How does a small protein grip a loop with few large side chains to hold? The target here, a DUF1450 domain-containing protein from Chloroflexota, presents a stretch rich in glycine, cysteine, serine and proline, with a tyrosine at one end and charged residues nearby. A binder must cover this uneven surface while accommodating its polar backbone.

Target sequence: MLDSKIRVSLKYCGSCNPLIDLSKIGNELKEAVRKDNDLKLVSPEGNDIDTMIILCGCPRACGNKEEIRTKAKQSIVVAAETIDMVPVAEKDISTAVMKKLKSLTGSPKKS

Starting binder, a 78-residue minibinder: PPPFSRRERRRIRRTARRFKDNILAFADDSPELSRRERRLLRRFAYLLDRLSPHELRRLFRRAIRRPLGYKEIIAMVQ

Co-folded model of the target and the binder:
């Protein structure tokens, strides 16, 4: 009950693509996580991260390293206009990531 | 008239703003970066404000063809 929020972190992988507004997507995600009473935004350098959202400009996520993925129990990888290799239009990325994040926490339906 | 229309110049500046903002977000949110790396990335990001539309378009074509990693960006500044 106390501090039982899902611990979410966001990490830019360092591949810069001028066609994808990663900063805007990142800011939208941070705001969405902050607004959610079940989620908590935490540092990617901390411990006990439940889900890491990785933002890459490269379609192959070339800057996404295994050691980054293993810092969290689960990860969601945005690589250019894909989420975990599934195509998603840029304008829909933040919403789709949040939907996937909520489904991974096992509580998309609360009565 | 110049090689770029008014509409084209606006698009180039919007793309430059995205590139700048992406680099700044990475620099601000990446605790593994050294102080020097962070400074050089910010220097490059602000340099984009001083490039001509022709220089920006050339840079973007290069970056779109093969997105630049932050270490490559740092190398370009020094």
């Amino acid at each position: 009950m106390l501090d039982s929020k899902i611990r979410v972190s966001l990490k830019y992988c360092g591949s810069c693509n001028p066609l994808i507004d990663l900063s805007k997507i990142g800011n939208e995600l941070k705001e969405a996580v902050r607004k959610d009473n079940d989620l908590k935004l935490v540092s990617p350098e901390g411990n006990d991260i439940d889900t890491m959202i990785i933002l890459c400009g490269c379609p192959r996520a070339c800057g996404n390293k295994e050691e980054i993925r293993t810092k969290a129990k689960q990860s969601i990888v945005v690589a250019a206009e894909t989420i975990d290799m599934v195509p998603v239009a840029e304008k829909d990325i933040s919403t789709a990531v949040m939907k996937k994040l909520k489904s991974l926490t096992g509580s998309p339906k609360k009565s | 008239p110049p090689p770029f229309s008014r509409r084209e110049r606006r698009r180039i500046r919007r793309t430059a703003r995205r590139f700048k903002d992406n680099i700044l977000a990475f620099a601000d949110d990446s605790p593994e970066l050294s102080r020097r790396e962070r400074r050089l990335l910010r220097r490059f990001a602000y340099l984009l404000d001083r490039l001509s539309p022709h220089e920006l378009r050339r840079l973007f074509r290069r970056a779109i063809r093969r997105p630049l990693g932050y270490k490559e960006i740092i190398a370009m500044v020094q």

Every structure and binding effect described here is computed, and none is measured.

At the start, the binder's first helix lies across the target loop, with N22 hydrogen bonding to the backbone of target N17, I20, L22 and S23. The third and fourth helices and the binder's loops add further contacts. Each step makes replacements in the parent sequence, the best design up to that point. Target residues are always marked as such; all others belong to the binder.

Step 1 combines F26I and E32M. In the first helix, F26 rests against target Y12 and G14, while loop residue E32 forms a salt bridge with target K11 near the like-charged target E45. Is this variant a downgrade from the parent sequence?

Prediction: Yes, a downgrade, with no reliably modelled placement on the target. Losing either the flat ring or the salt bridge could be responsible.

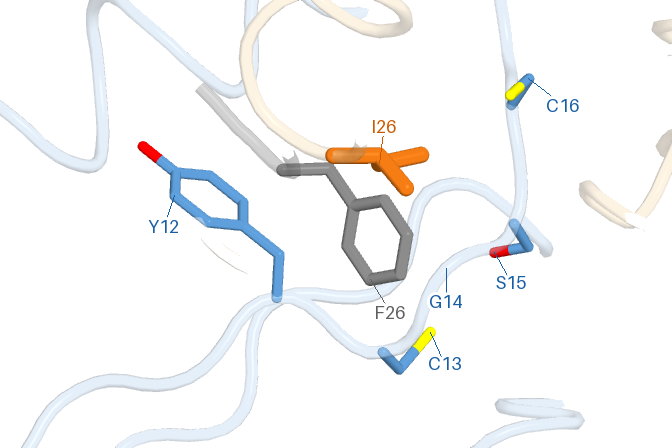
F26I beside target Y12 through C16, with the old side chain in gray, the new one in orange and target residues in blue. Each close-up shows one of several predicted models, with close polar atoms joined by dashes; the description keeps to bonds found in a majority of the models.

Step 2 makes P31A, in the loop after the first helix, where the proline leans on target P44 and E45. Does this strengthen or weaken the complex?

Prediction: It weakens it, and the binder finds no dependable position. Proline both supplies a nonpolar surface and restricts the backbone, so alanine may loosen this loop.

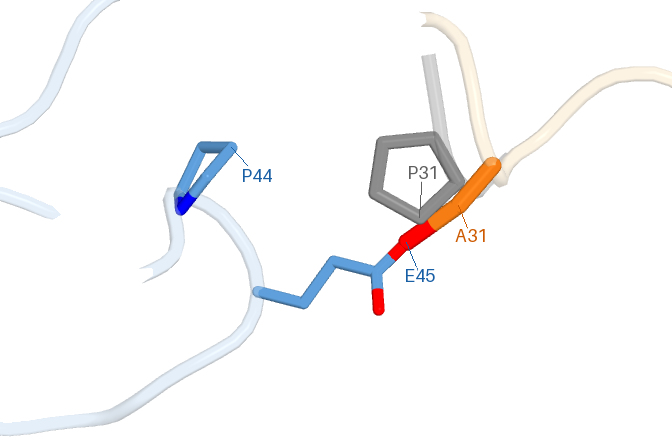
P31A with target P44 and E45.

Step 3 makes D29N. Near the end of the first helix, D29 touches target Y12 and forms a salt bridge with target K30. Does the replacement hurt binding?

Prediction: No, it helps, and this variant becomes the parent sequence. N29 still touches target Y12 and now hydrogen bonds to target K30. Elsewhere, R18 gains a salt bridge with target E90 and I23 reaches target C16, while the third helix loses contact with target P18. A neutral amide may be easier to shelter from water beside the tyrosine than a carboxylate.

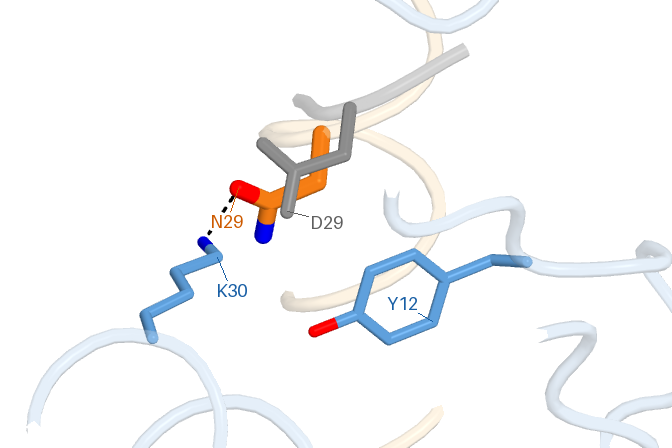
D29N with target Y12 and K30.

Step 4 makes P31T, replacing the proline that meets target P44 and E45. Is it true that binding would be unaffected?

Prediction: No, binding would drop sharply, with no trustworthy arrangement of the complex. Alanine and threonine both lack proline's ring, which suggests that its shape or stiffness matters here.

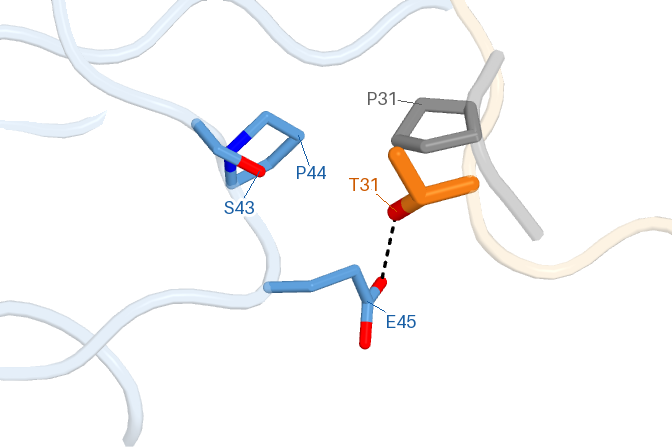
P31T with target S43, P44 and E45.

Step 5 makes I64A in the third helix, where the isoleucine touches target L19. Should this count as a downgrade?

Prediction: No, an upgrade, and it is carried forward. A64 makes no lasting contact. N22 and F26 engage target C16, with N22 gaining a backbone hydrogen bond there and giving up the one to target S23; L68 loses its bond to target C16. The binder may settle differently, but these exchanges do not clearly explain the gain.

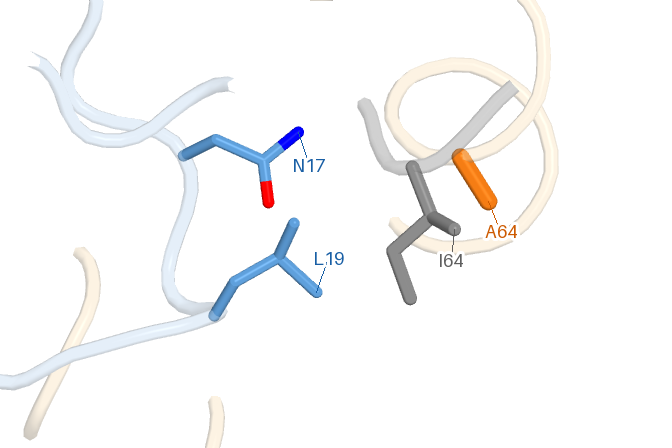
I64A with target N17 and L19.

Step 6 combines A64I, G69H and I73M. Neither A64 nor the fourth helix's I73 has a steady partner, and loop residue G69 only grazes target G14. Do these replacements strengthen or weaken the complex?

Prediction: They strengthen it, and all three enter the parent sequence. The restored I64 meets target P18 and L19, M73 reaches target C16, and H69 skims target G14 and S15. N22 regains its bond to target S23. Better nonpolar coverage of the loop is a plausible reason, but no single replacement can take the credit, especially as removing I64 helped in the previous step.

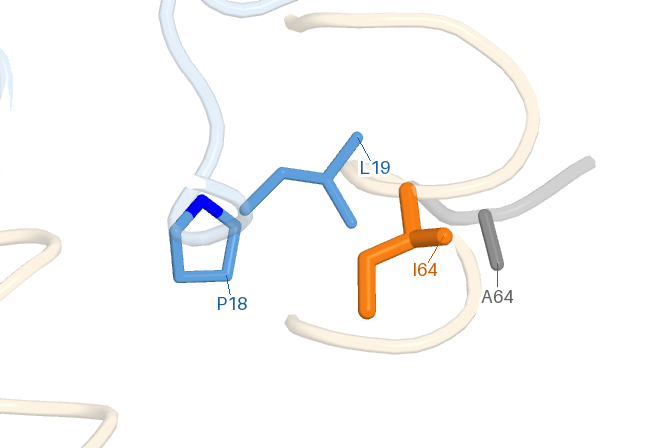
A64I with target P18 and L19.

Step 7 combines D21G and F26Y, both in the first helix. D21 brushes target S23, and F26 covers target Y12, C13 and G14. Does the pair hurt binding?

Prediction: No, it helps, and both replacements are kept. Y26 covers the same residues, G21 remains marginal, and P67 loses contact with target N17. The contacts leave the gain unexplained; removing a charge or adding a hydroxyl to the ring could each contribute.

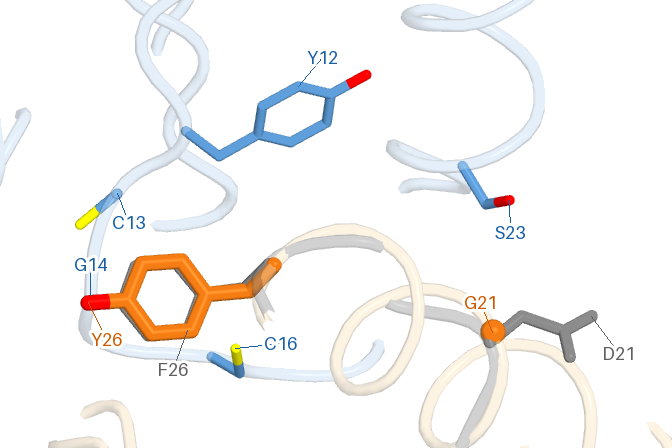
F26Y and D21G with target Y12, C13, G14, C16 and S23.

Step 8 makes Y70W in the fourth helix. Y70 lies against target G14, and their backbones share a hydrogen bond. Would binding be left unaffected?

Prediction: No, binding would drop. W70 keeps both interactions, but F19 and A63 lose target N17 and P67 loses target S15, while N22 and Y26 pick up target C16. The larger ring may shift the binder along the loop.

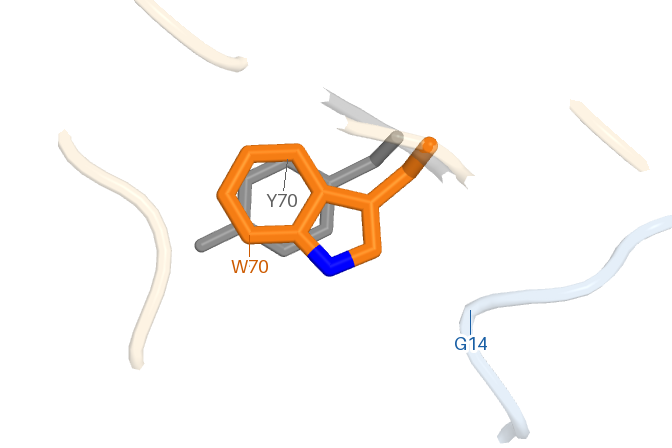
Y70W with target G14.

Step 9 combines two loop replacements, E32D and L68Q. E32 pairs with target K11 near target E45, and L68 hydrogen bonds to target C16, backbone to backbone. Is the variant a downgrade?

Prediction: Yes, a large one. Both positions keep their interactions, yet R18 loses target P18 and its salt bridge with target E90, and I23 loses target C16. New contacts from A63 and Y70 apparently fail to compensate. Either the shorter acid or the polar glutamine might disturb the fit.

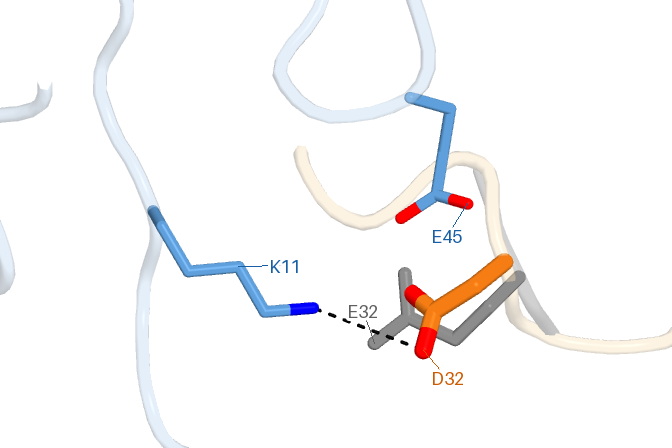
E32D with target K11 and E45.

Step 10 combines A63R and L68K. In the third helix, A63 touches target N17, while L68 makes its backbone bond to target C16. Does this strengthen or weaken the complex?

Prediction: It weakens it. Neither new residue holds a steady contact, and F19 also loses target N17. Two long, positive side chains may be hard to accommodate beside this uncharged part of the loop, though their effects cannot be separated.

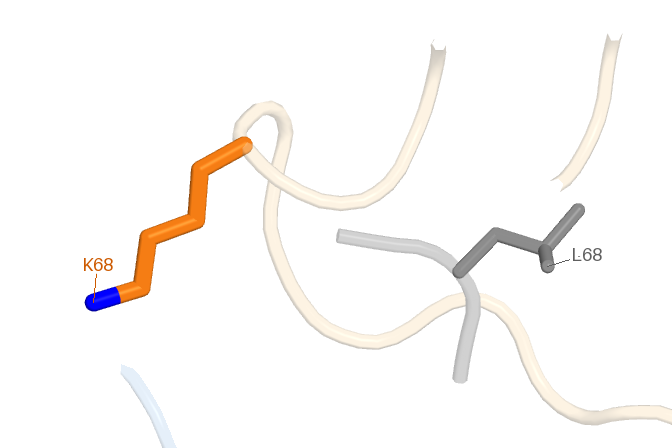
L68K, with the old binder laid onto the new pose and no target residue close enough to draw.

Step 11 combines F19W, Y26N and S30Q. In the first helix, F19 covers target C16, N17 and P18, and Y26 covers target Y12, C13 and G14; loop residue S30 just grazes target Y12. Do these replacements hurt binding?

Prediction: Yes, severely. W19 adds a hydrogen bond to the backbone of target C16, and Q30 bonds to target K11 and the backbone of target Y12. However, N26 no longer covers target C13 and G14, and I64 loses target P18 and L19. The added hydrogen bonds seem a poor exchange for close packing.

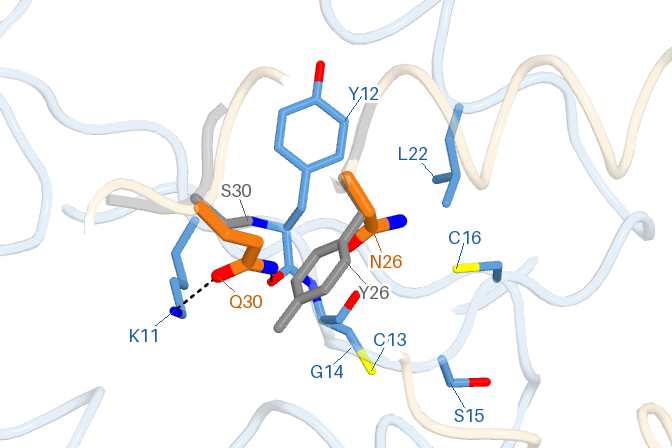
Y26N and S30Q with target K11, Y12 through C16, and L22.

Step 12 combines F19W and Y26W, enlarging the rings that cover target C16 to P18 and target Y12 to G14. Is it true that binding would stay the same?

Prediction: No, it would fall steeply, and no reliable complex emerges. One or both tryptophans may be too bulky to sit against the loop.

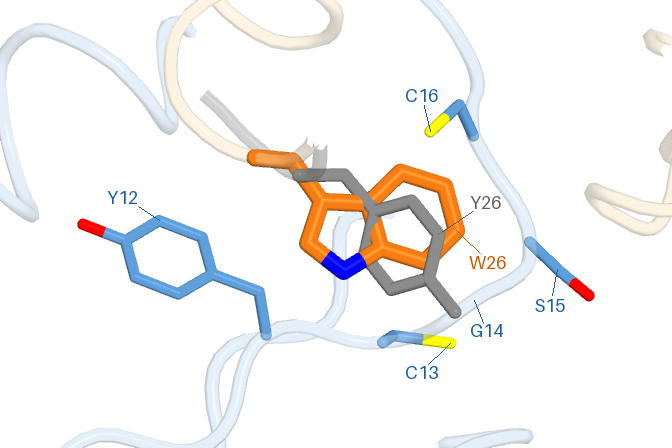
Y26W, with the variant laid onto the earlier design's pose, beside target Y12 through C16.

Step 13 combines F19M and A63W. F19 spans target C16, N17 and P18, and A63 also meets target N17. Should this be considered a downgrade?

Prediction: Yes, a major one. M19 retains only target P18, and W63 hardly reaches target N17. N22 loses its bond to target S23, and I64 loses target L19. Methionine may cover too little, tryptophan may crowd its neighbors, or both.

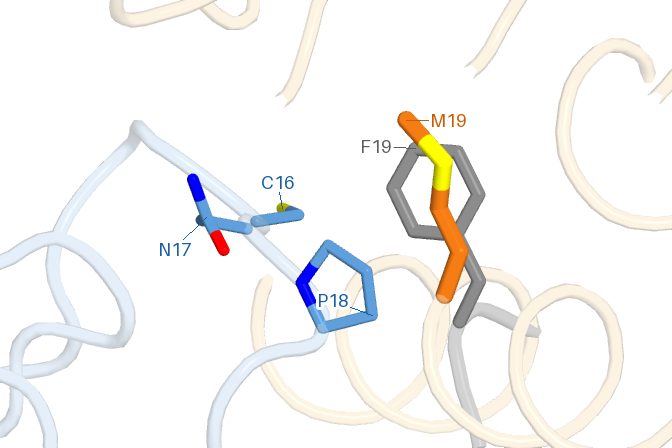
F19M with target C16, N17 and P18.

Step 14 combines Y26F, P67G and L68F. Y26 lies over target Y12 to G14, loop residue P67 touches target S15 and C58, and L68 bonds to the backbone of target C16. Is the complex strengthened or weakened?

Prediction: Neither, so the parent sequence stays. F26 keeps the tyrosine's contacts and adds target C16, F68 preserves the backbone bond, and G67 loses steady contact. These changes may each be tolerated, or gains and losses may cancel.

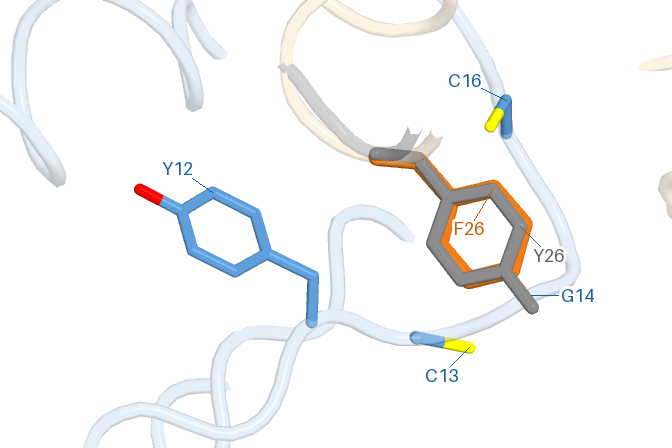
Y26F with target Y12, C13, G14 and C16.

Step 15 makes S30L, where the serine sits at the fringe of target Y12. Does this hurt binding?

Prediction: Yes, greatly. L30 does pack against target Y12, but Y26 leaves target C13 and engages target S15, hydrogen bonding to its backbone. The larger side chain may displace the neighboring ring or distort the binder's loop. More contact at one position need not mean a better overall fit.

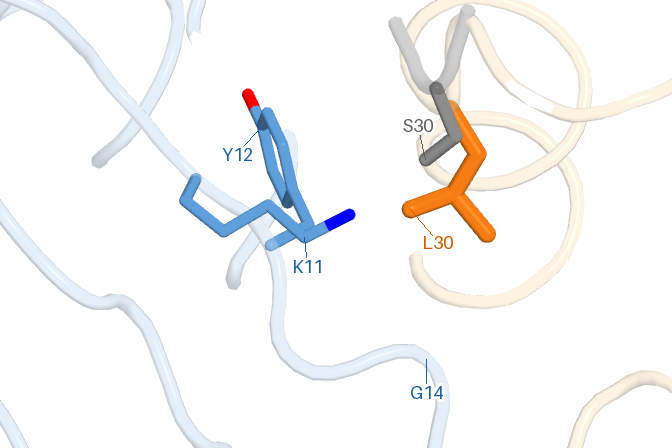
S30L with target K11, Y12 and G14.

Step 16 makes L68W, at the loop residue whose backbone bonds to target C16. Would binding be unaffected?

Prediction: No, it would drop sharply. The backbone bond survives and the other contacts are unchanged, so they do not explain the loss. Tryptophan may strain the binder's own loop.

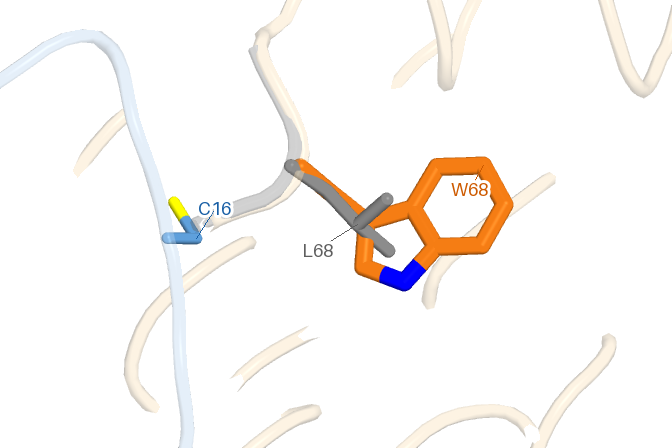
L68W with target C16.

Step 17 makes Y26R, replacing the ring over target Y12, C13 and G14. Is this a downgrade from the parent sequence?

Prediction: Yes, a severe one, leaving the binder without a dependable placement. A flexible, charged side chain probably cannot reproduce the fit of a six-membered aromatic ring on this uncharged patch.

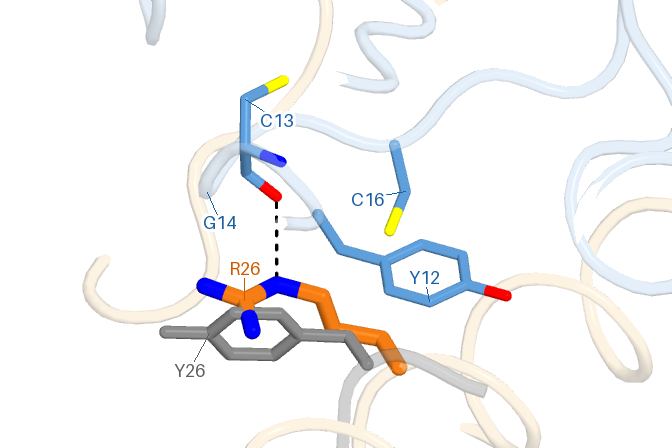
Y26R with target Y12, C13, G14 and C16.

The best design overall is the one from step 7, carrying D21G, F26Y, D29N, G69H and I73M, with isoleucine restored at position 64. It is predicted to bind far better than the starting design, and its interface is modelled with confidence.

Final binder: PPPFSRRERRRIRRTARRFKGNILAYADNSPELSRRERRLLRRFAYLLDRLSPHELRRLFRRAIRRPLHYKEMIAMVQ

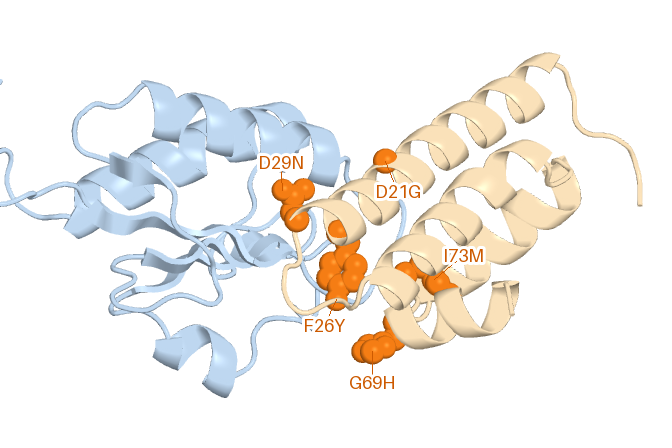
The whole final complex, with the target in pale blue, the binder in pale orange and side chains that differ from the start as orange spheres.

What does this target want from a binder? The predictions favor aromatic rings of moderate size against its loop: tyrosine or phenylalanine at position 26 over target Y12 to G14, and phenylalanine at 19 over target C16 to P18, although position 19 is only ever changed alongside others. Nonpolar I23, I64 and M73 complete the cover, with position 64 tolerating alanine in an earlier background. Polar anchors come from N22 and R18, neither of which is varied, and from the backbones of L68 and Y70. At the end of the first helix and just beyond, the predictions favor neutral asparagine at 29, small serine at 30 and proline at 31, with E32 retained opposite target K11.

They disfavor arginine at 26, leucine at 30, alanine or threonine at 31, and tryptophan at 68 or 70. Variants with tryptophan at 19, 26 or 63, or with polar side chains at 68, also fare worse, though always in combination with other replacements. Throughout, the predictions favor a close fit to the loop over added bulk.